Side chains at a minibinder's interface with an Okeania ADP ribosyltransferase domain

A tyrosine on one of the target's helices gives this site its character, offering both an aromatic face and a hydroxyl, with an isoleucine and a threonine nearby. The target is an ADP ribosyltransferase domain-containing protein from Okeania, possibly just one domain of it, and the binder is a 64-residue minibinder. All structures and changes in binding described here come from computer prediction, with nothing measured at the bench.

Target sequence: MNFMNNVVLCENNKLVAQVAKLSGMSSIEAAKSLSALERFTTSDFRKIRRADKEGKNEGNVKILNNFMHKMPAYDGDIYRGMSFSEKSIKSFIKQLKPHGDYTLDSVTSFTCDPKIAETYSGHCYQVVIRVKHNHSGVSISDFSAMYSESEVLVPKGTKYEVTNVPKEVKLGKVNYVDLEEISIEGNNFEHN

Starting binder: MKRKYTQEEVLEIIKKYMPKDPDKPYSDEEIKKVFAELAKLGITPERAQAQLEKFEEQSKYRLD

The predicted pose of the binder on its target:
């Protein structure tokens, strides 16, 4: 009940039909998905990401996860820009071992536009994460209030191999971290 | 198309006032400056708040 209090139906019938066609879900499910997506992309992204991280798969979190698992994956490379102090970049890089695993602990926003990712990398120690051959991320640019971000949502539990980590992080330049998605044969993003 | 600004322009304004220590949140004074500049692009306070919150959540590594 409590997590369902903010579940509403999107009223844009053309977008609802488009989502239903692409995903095979019902029109009602598509309308709920678009509303959850609007909430995620505008006002509730911290709340949804935290609940997702905590395993609270209810309300808009459940709706968004179902959406991501039913929609076709974005075909291409995706990127995420991040900003660090010297201390925090050392901590972040220390977690990343070559050929080690990296698993998303909550729904995560990427972009298919590397210029957007570079802008999101802010200043100080700038990092752009590059993911080659996306298998699990879903483009939401056609459905998002922030469509110009070329946003791709990747569900919790998506696993990556770390294929490149900079040996020496540089101030004032973009440092690249490369990931390759670990694809499980017959995998439907570990859906239930 | 009636877009008079790009998403890069919005993000650059947000980044311009980013604290020198990226591990720290934007101060009230920094937020006020971001909102004032975004308003010049026609961006409402509600949308400016959403953009700033998304930038902080997405662009910053959380150590907690």
């Amino acid at each position: 009940m409590n997590f369902m209090n903010n579940v509403v139906l999107c009223e844009n019938n053309k977008l609802v039909a488009q989502v239903a066609k692409l995903s095979g879900m019902s029109s009602i499910e598509a309308a709920k998905s678009l509303s959850a997506l609007e909430r995620f992309t505008t006002s509730d992204f911290r709340k949804i990401r935290r609940a997702d991280k905590e395993g609270k798969n209810e309300g808009n979190v459940k709706i968004l996860n179902n959406f991501m698992h039913k929609m076709p994956a974005y075909d291409g490379d995706i990127y995420r820009g991040m900003s660090f102090s010297e201390k925090s970049i050392k901590s972040f890089i220390k977690q990343l071992k070559p050929h080690g695993d990296y698993t998303l602990d909550s729904v995560t926003s990427f972009t298919c536009d590397p210029k957007i990712a570079e802008t999101y990398s802010g200043h100080c120690y700038q990092v752009v994460i590059r993911v080659k051959h996306n298998h699990s991320g879903v483009s939401i640019s056609d459905f998002s209030a922030m469509y110009s971000e070329s946003e791709v949502l990747v569900p919790k539990g998506t696993k990556y191999e770390v294929t490149n980590v900079p040996k020496e992080v540089k101030l004032g330049k973009v440092n690249y971290v490369d990931l390759e998605e670990i694809s499980i044969e017959g995998n439907n993003f570990e859906h239930n | 198309m009636k877009r008079k600004y790009t998403q890069e322009e919005v993000l650059e304004i947000i980044k311009k006032y980013m604290p020198k220590d990226p591990d720290k949140p934007y101060s009230d004074e920094e937020i006020k400056k971001v909102f004032a500049e975004l308003a010049k692009l026609g961006i409402t306070p509600e949308r400016a708040q959403a953009q700033l919150e998304k930038f902080e959540e997405q662009s910053k590594y959380r150590l907690d």

That tyrosine is target Y120. Binder helix 1 lies against it and its neighbours I116 and T119, the following loop runs past target H123 and S85, and helix 3 reaches from target T42 and F45 back to Y120. Each design is compared with the parent sequence, meaning the best one so far. Replacements are always in the binder.

The first design is L11A, in helix 1, where leucine rests against target I116, T119 and Y120. Predicted affinity falls sharply. No reliable binding pose emerges, which suggests that the starting interface depends on leucine filling this largely nonpolar patch.

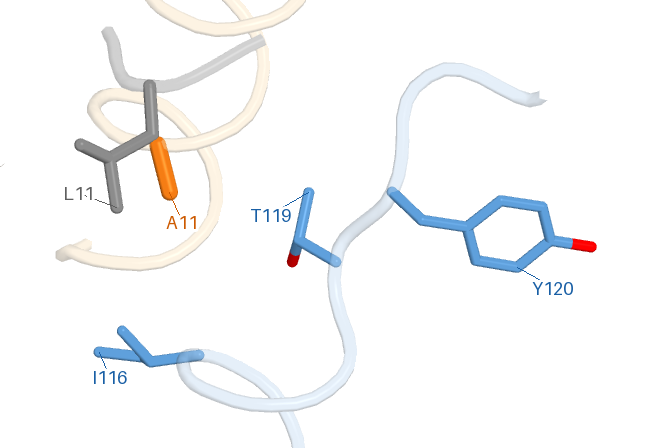
L11A beside target I116, T119 and Y120, with the old side chain in gray, the new one in orange and target residues in blue. Each close-up shows one of several predicted models, with close polar atoms joined by dashes; only those that persist from model to model count as bonds in the text.

E57A replaces a helix 3 glutamate that touches target F45 and R46 and forms salt bridges with R46 and R49. It scores far below the parent sequence. Alanine still touches F45 and R46 but cannot pair with the arginines. Binder K15 gains a hydrogen bond to the target T119 backbone, while binder P22 and S59 lose contact with target S83. Both the missing charge and this wider shift may contribute.

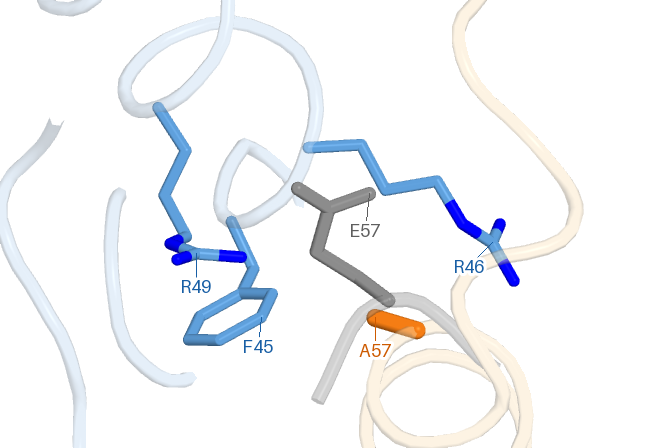
E57A with target F45, R46 and R49.

In helix 1, Q7 lies against target I116, S148 and E149 and hydrogen bonds to E149. With Q7R, the modelled interface deteriorates badly. Arginine might be expected to pair with E149, but it hydrogen bonds to Y120 instead and gives up the glutamine's contacts. The longer side chain probably fits this space poorly.

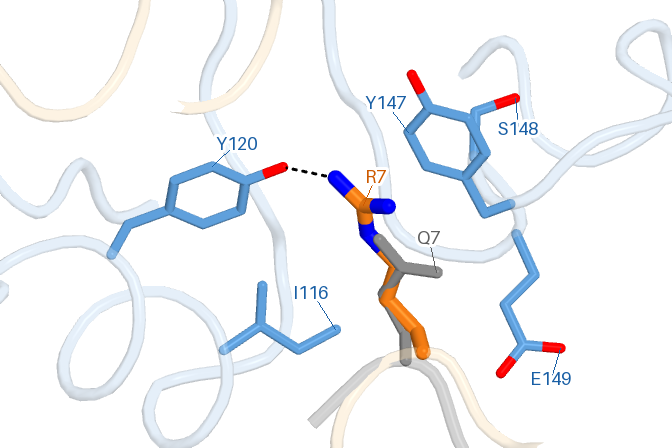
Q7R with target I116, Y120, Y147, S148 and E149.

Q58P changes a helix 3 residue that leans on target Y120 and hydrogen bonds through its backbone to target R80. The predicted effect is strongly negative, and the binder has no dependable placement. Proline lacks an amide hydrogen and restricts the backbone, so it plausibly distorts the helix where it meets the target.

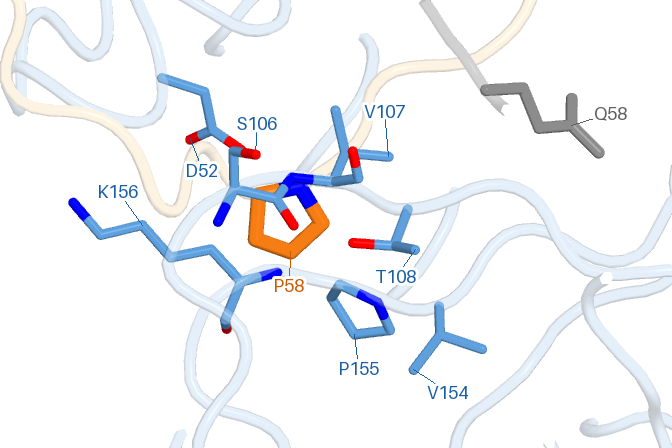
Q58P overlaid on the parent's pose, with target residues including S106, V107, T108 and V154.

L11Y puts a tyrosine in place of the leucine that meets target I116, T119 and Y120. This design scores well below the parent sequence, with no convincing bound arrangement. A rigid ring with a polar tip may be hard to accommodate in the space leucine occupies.

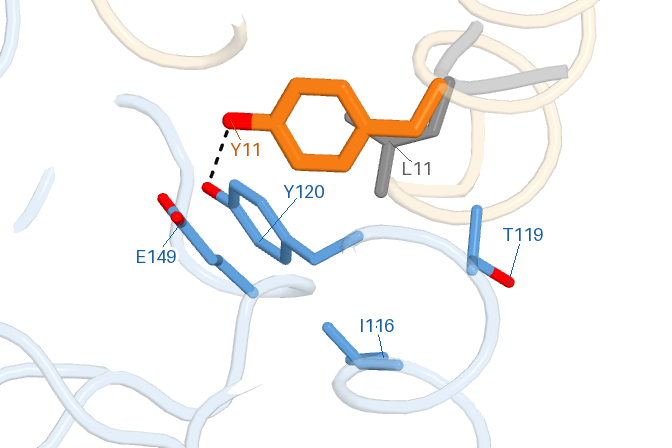
L11Y with target I116, T119, Y120 and E149.

Binder K20, in the loop after helix 1, only grazes target H123 and C124. When K20Y is introduced, predicted affinity drops steeply. The model cannot place the binder with confidence, and such light original contacts do not explain why.

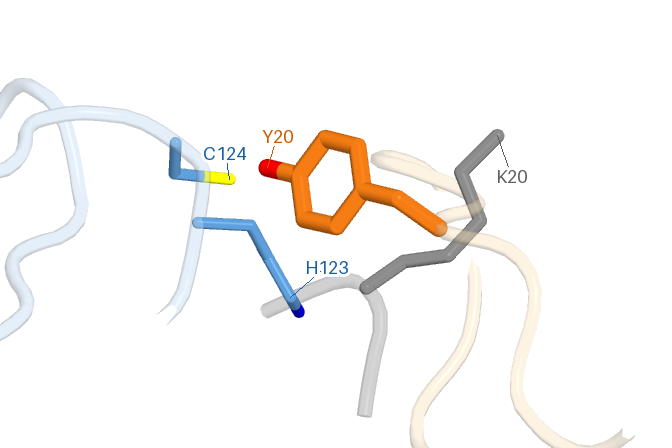
K20Y overlaid on the parent's pose, near target H123 and C124.

In the same loop, M18V replaces a methionine that lies against target H123 and makes a backbone hydrogen bond to it. The predicted effect is negative. Valine keeps touching H123, but the hydrogen bond goes, as do the contacts of binder P22 with target S83 and binder Q58 with target Y120. Binder K15 gains a bond to the target T119 backbone. Branching close to the main chain may nudge the loop out of position.

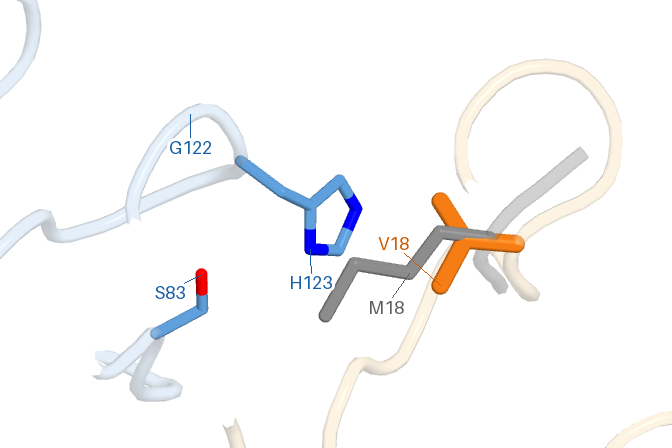
M18V with target S83, G122 and H123.

P22N swaps out the loop proline nestled against target S83, F84, S85 and C124. The modelled interface deteriorates severely, leaving no trustworthy pose. Proline supplies a compact nonpolar surface and a stiff backbone together, and a flexible, polar asparagine probably substitutes for neither.

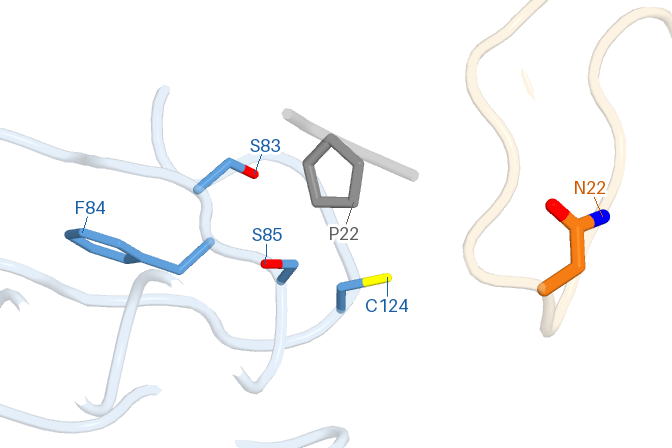
P22N overlaid on the parent's pose, with target S83, F84, S85 and C124.

L11T brings a short, partly polar side chain to leucine's place against target I116, T119 and Y120. Predicted affinity falls a long way. Threonine reaches only T119. Binder P19 and Q58 also lose their backbone hydrogen bonds to target H123 and R80, and binder P22 leaves target S83. Underfilling the patch seems to unsettle distant parts of this interface.

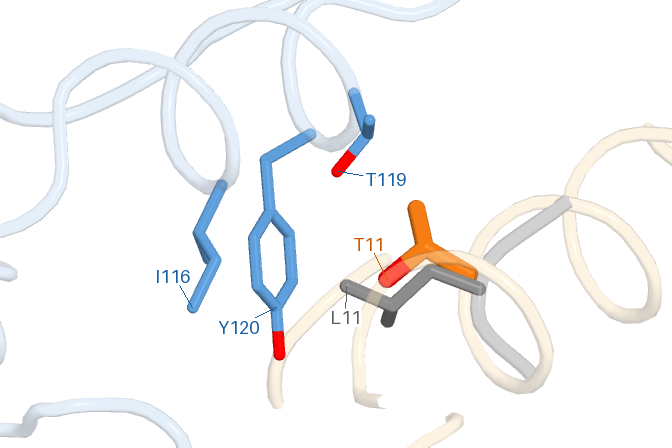
L11T with target I116, T119 and Y120.

Binder F55 in helix 3 sits against target Y120, and F55K turns it into lysine. The result scores far below the parent sequence, and its binding position is uncertain. The likely cost is trading contact between aromatic side chains for a charge that prefers water, though the binder's own packing could suffer too.

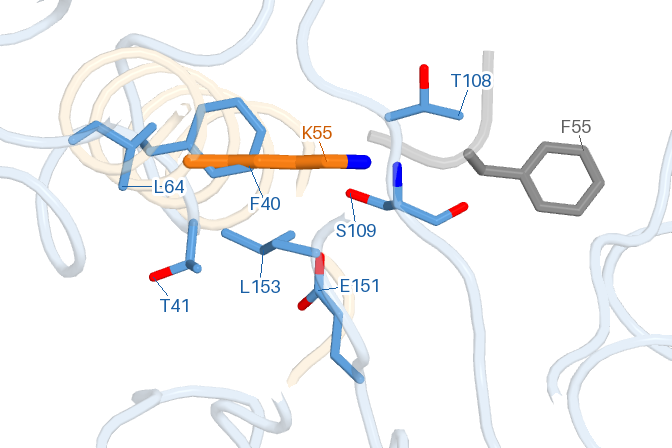
F55K overlaid on the parent's pose, with target residues including F40, T41, S109 and E151.

D21L replaces a loop aspartate that has only marginal contact with target S85. There is a large negative predicted effect, with no settled pose. The target contacts do not account for it. Aspartate often stabilizes turns by bonding to nearby backbone, so loop shape is one possible cause.

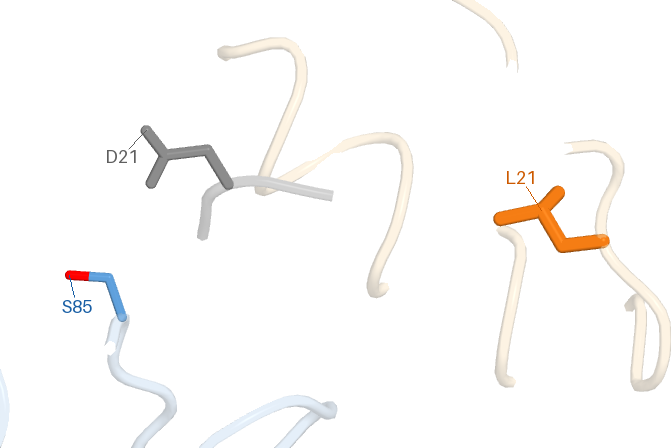
D21L overlaid on the parent's pose, near target S85.

L11F offers target I116, T119 and Y120 a nonpolar ring in place of the leucine they contact. Predicted affinity falls heavily, and no credible pose is found. Since phenylalanine fares like tyrosine, the hydroxyl alone is unlikely to be the trouble. Ring size or shape is the better guess.

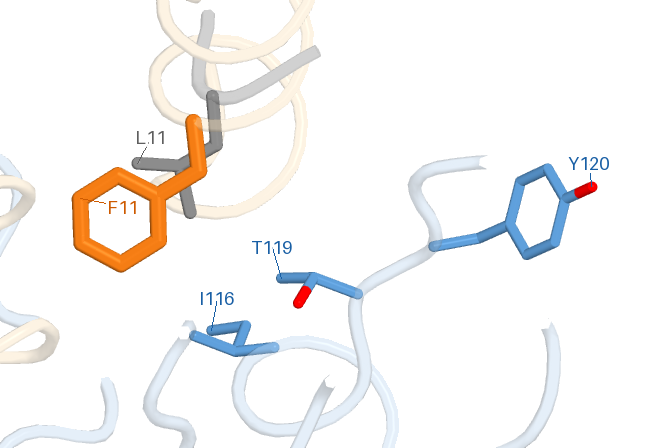
L11F with target I116, T119 and Y120.

Loop residue P19 hydrogen bonds through its backbone to target H123. Under P19N, the modelled interface deteriorates greatly and the binder's placement becomes unreliable. Asparagine has the same backbone carbonyl, so proline's contribution may be to hold that group in the right orientation.

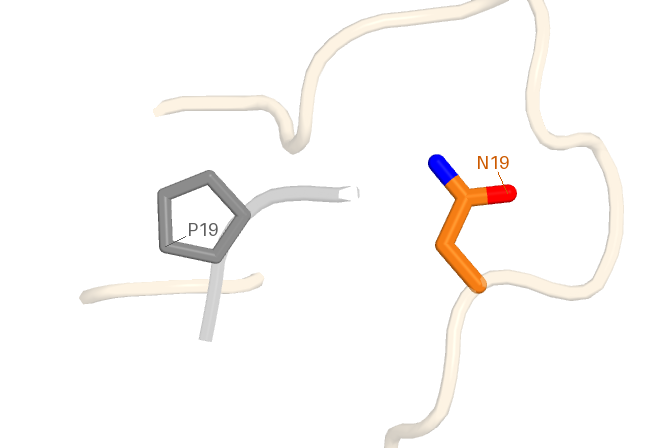
P19N overlaid on the parent's pose, with no target residue close enough to be drawn.

A50I enlarges a helix 3 alanine that touches target T42. Predicted affinity rises, and this becomes the parent sequence. Isoleucine keeps the T42 contact, while binder K54 gains a hydrogen bond to target S148 and binder Q51 loses contact with target M146. The extra nonpolar bulk probably fills space beside the threonine and slightly reseats the helix.

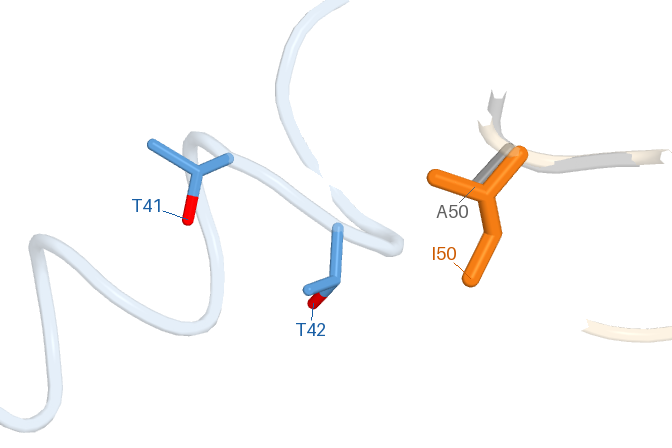
A50I with target T41 and T42.

On the A50I parent, E8L replaces a helix 1 glutamate lying against target K115 and I116. The modelled interface improves, so E8L is carried forward too. Leucine touches the same residues, and binder Q7 gains a backbone hydrogen bond to target E149. Despite the lysine's charge, this spot seems to suit a nonpolar partner, since I116 and the lysine's stem are both hydrocarbon. Removing the acid may also help, as it lies near target D113 in the starting complex.

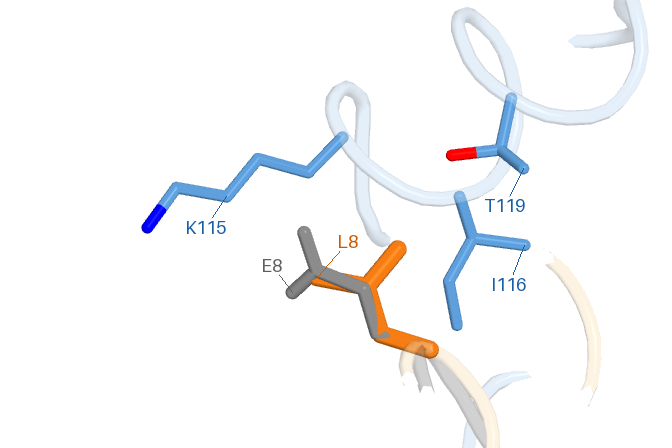
E8L with target K115, I116 and T119.

E57A is now made on the E8L/A50I parent, where the glutamate still touches target F45 and R46 and pairs with R46 and R49. Predicted affinity is essentially unchanged, and the parent sequence stays. Alanine retains the F45 and R46 contacts without the salt bridges, and this time the target S83 contacts are not lost. The improved interface apparently depends less on these charge pairs.

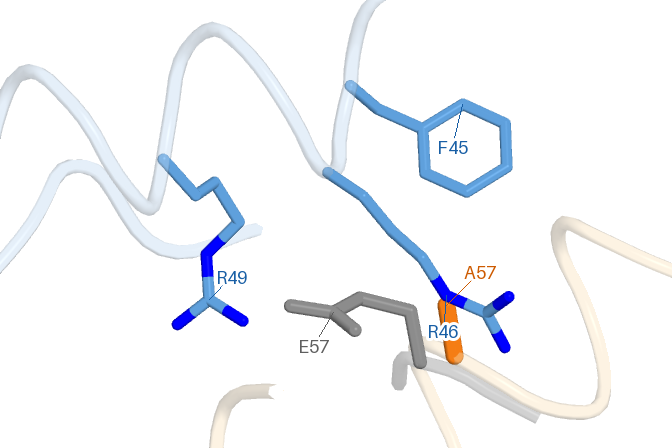
E57A in the E8L/A50I binder, with target F45, R46 and R49.

L11A is likewise made on E8L/A50I, removing the leucine that contacts target I116, T119 and Y120. It scores about level with the parent sequence and is not adopted. Alanine touches T119 and Y120 but misses I116, while binder K54 and Q58 lose hydrogen bonds to the target Y147 backbone and Y120, respectively. Binder L8 also contacts I116 and may compensate, but either earlier replacement, or both, could be responsible for this tolerance.

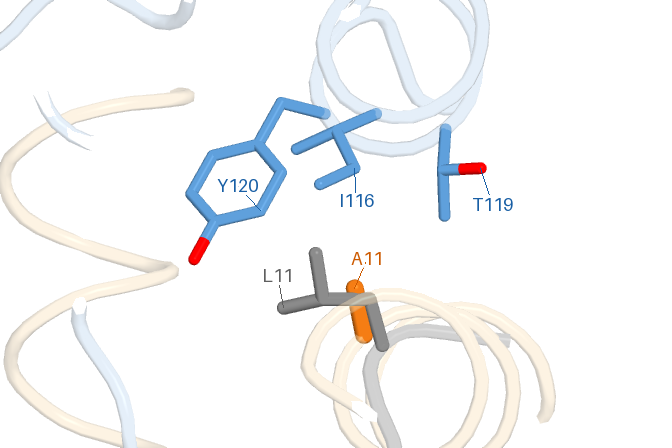
L11A in the E8L/A50I binder, with target I116, T119 and Y120.

The best design overall is E8L/A50I, which scores far above the starting binder and has a confidently predicted interface.

Final binder: MKRKYTQLEVLEIIKKYMPKDPDKPYSDEEIKKVFAELAKLGITPERAQIQLEKFEEQSKYRLD

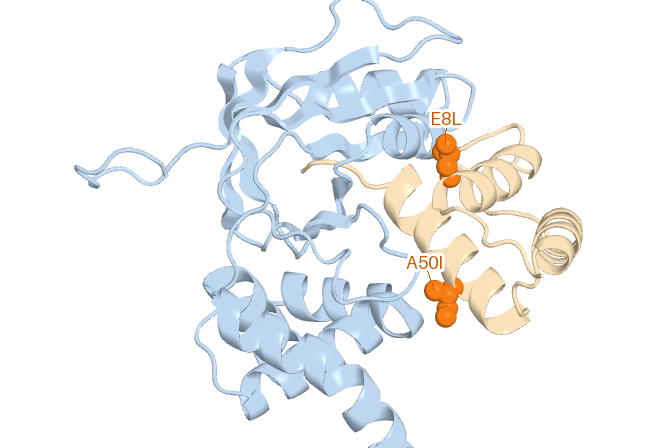
The whole final complex, with the target in pale blue, the binder in pale orange and the side chains that differ from the start as orange spheres.

For this target, the predictions favor nonpolar coverage of the helix carrying K115, I116, T119 and Y120. That means leucine at binder positions 8 and 11, with F55 and Q58 meeting Y120 from helix 3. Near target T42, isoleucine at binder position 50 is preferred to alanine, and in the final model it also reaches target Y147.

Around that packing, the favored design has glutamine at position 7 beside target E149, K54 pairing with target E151, and E57 facing target R46 and R49. The E57 salt bridges and the full bulk of L11 appear to matter greatly in the starting binder but little once E8L/A50I is present, so a position's predicted importance depends on the rest of the interface.

The predictions also favor leaving the loop from M18 to P22 intact against target H123 and S83 to S85, including both prolines and the residues that hardly touch the target. They argue against aromatic rings or threonine at position 11, arginine at 7, lysine at 55 and proline at 58, although these, like the loop replacements, are tested only in the starting binder.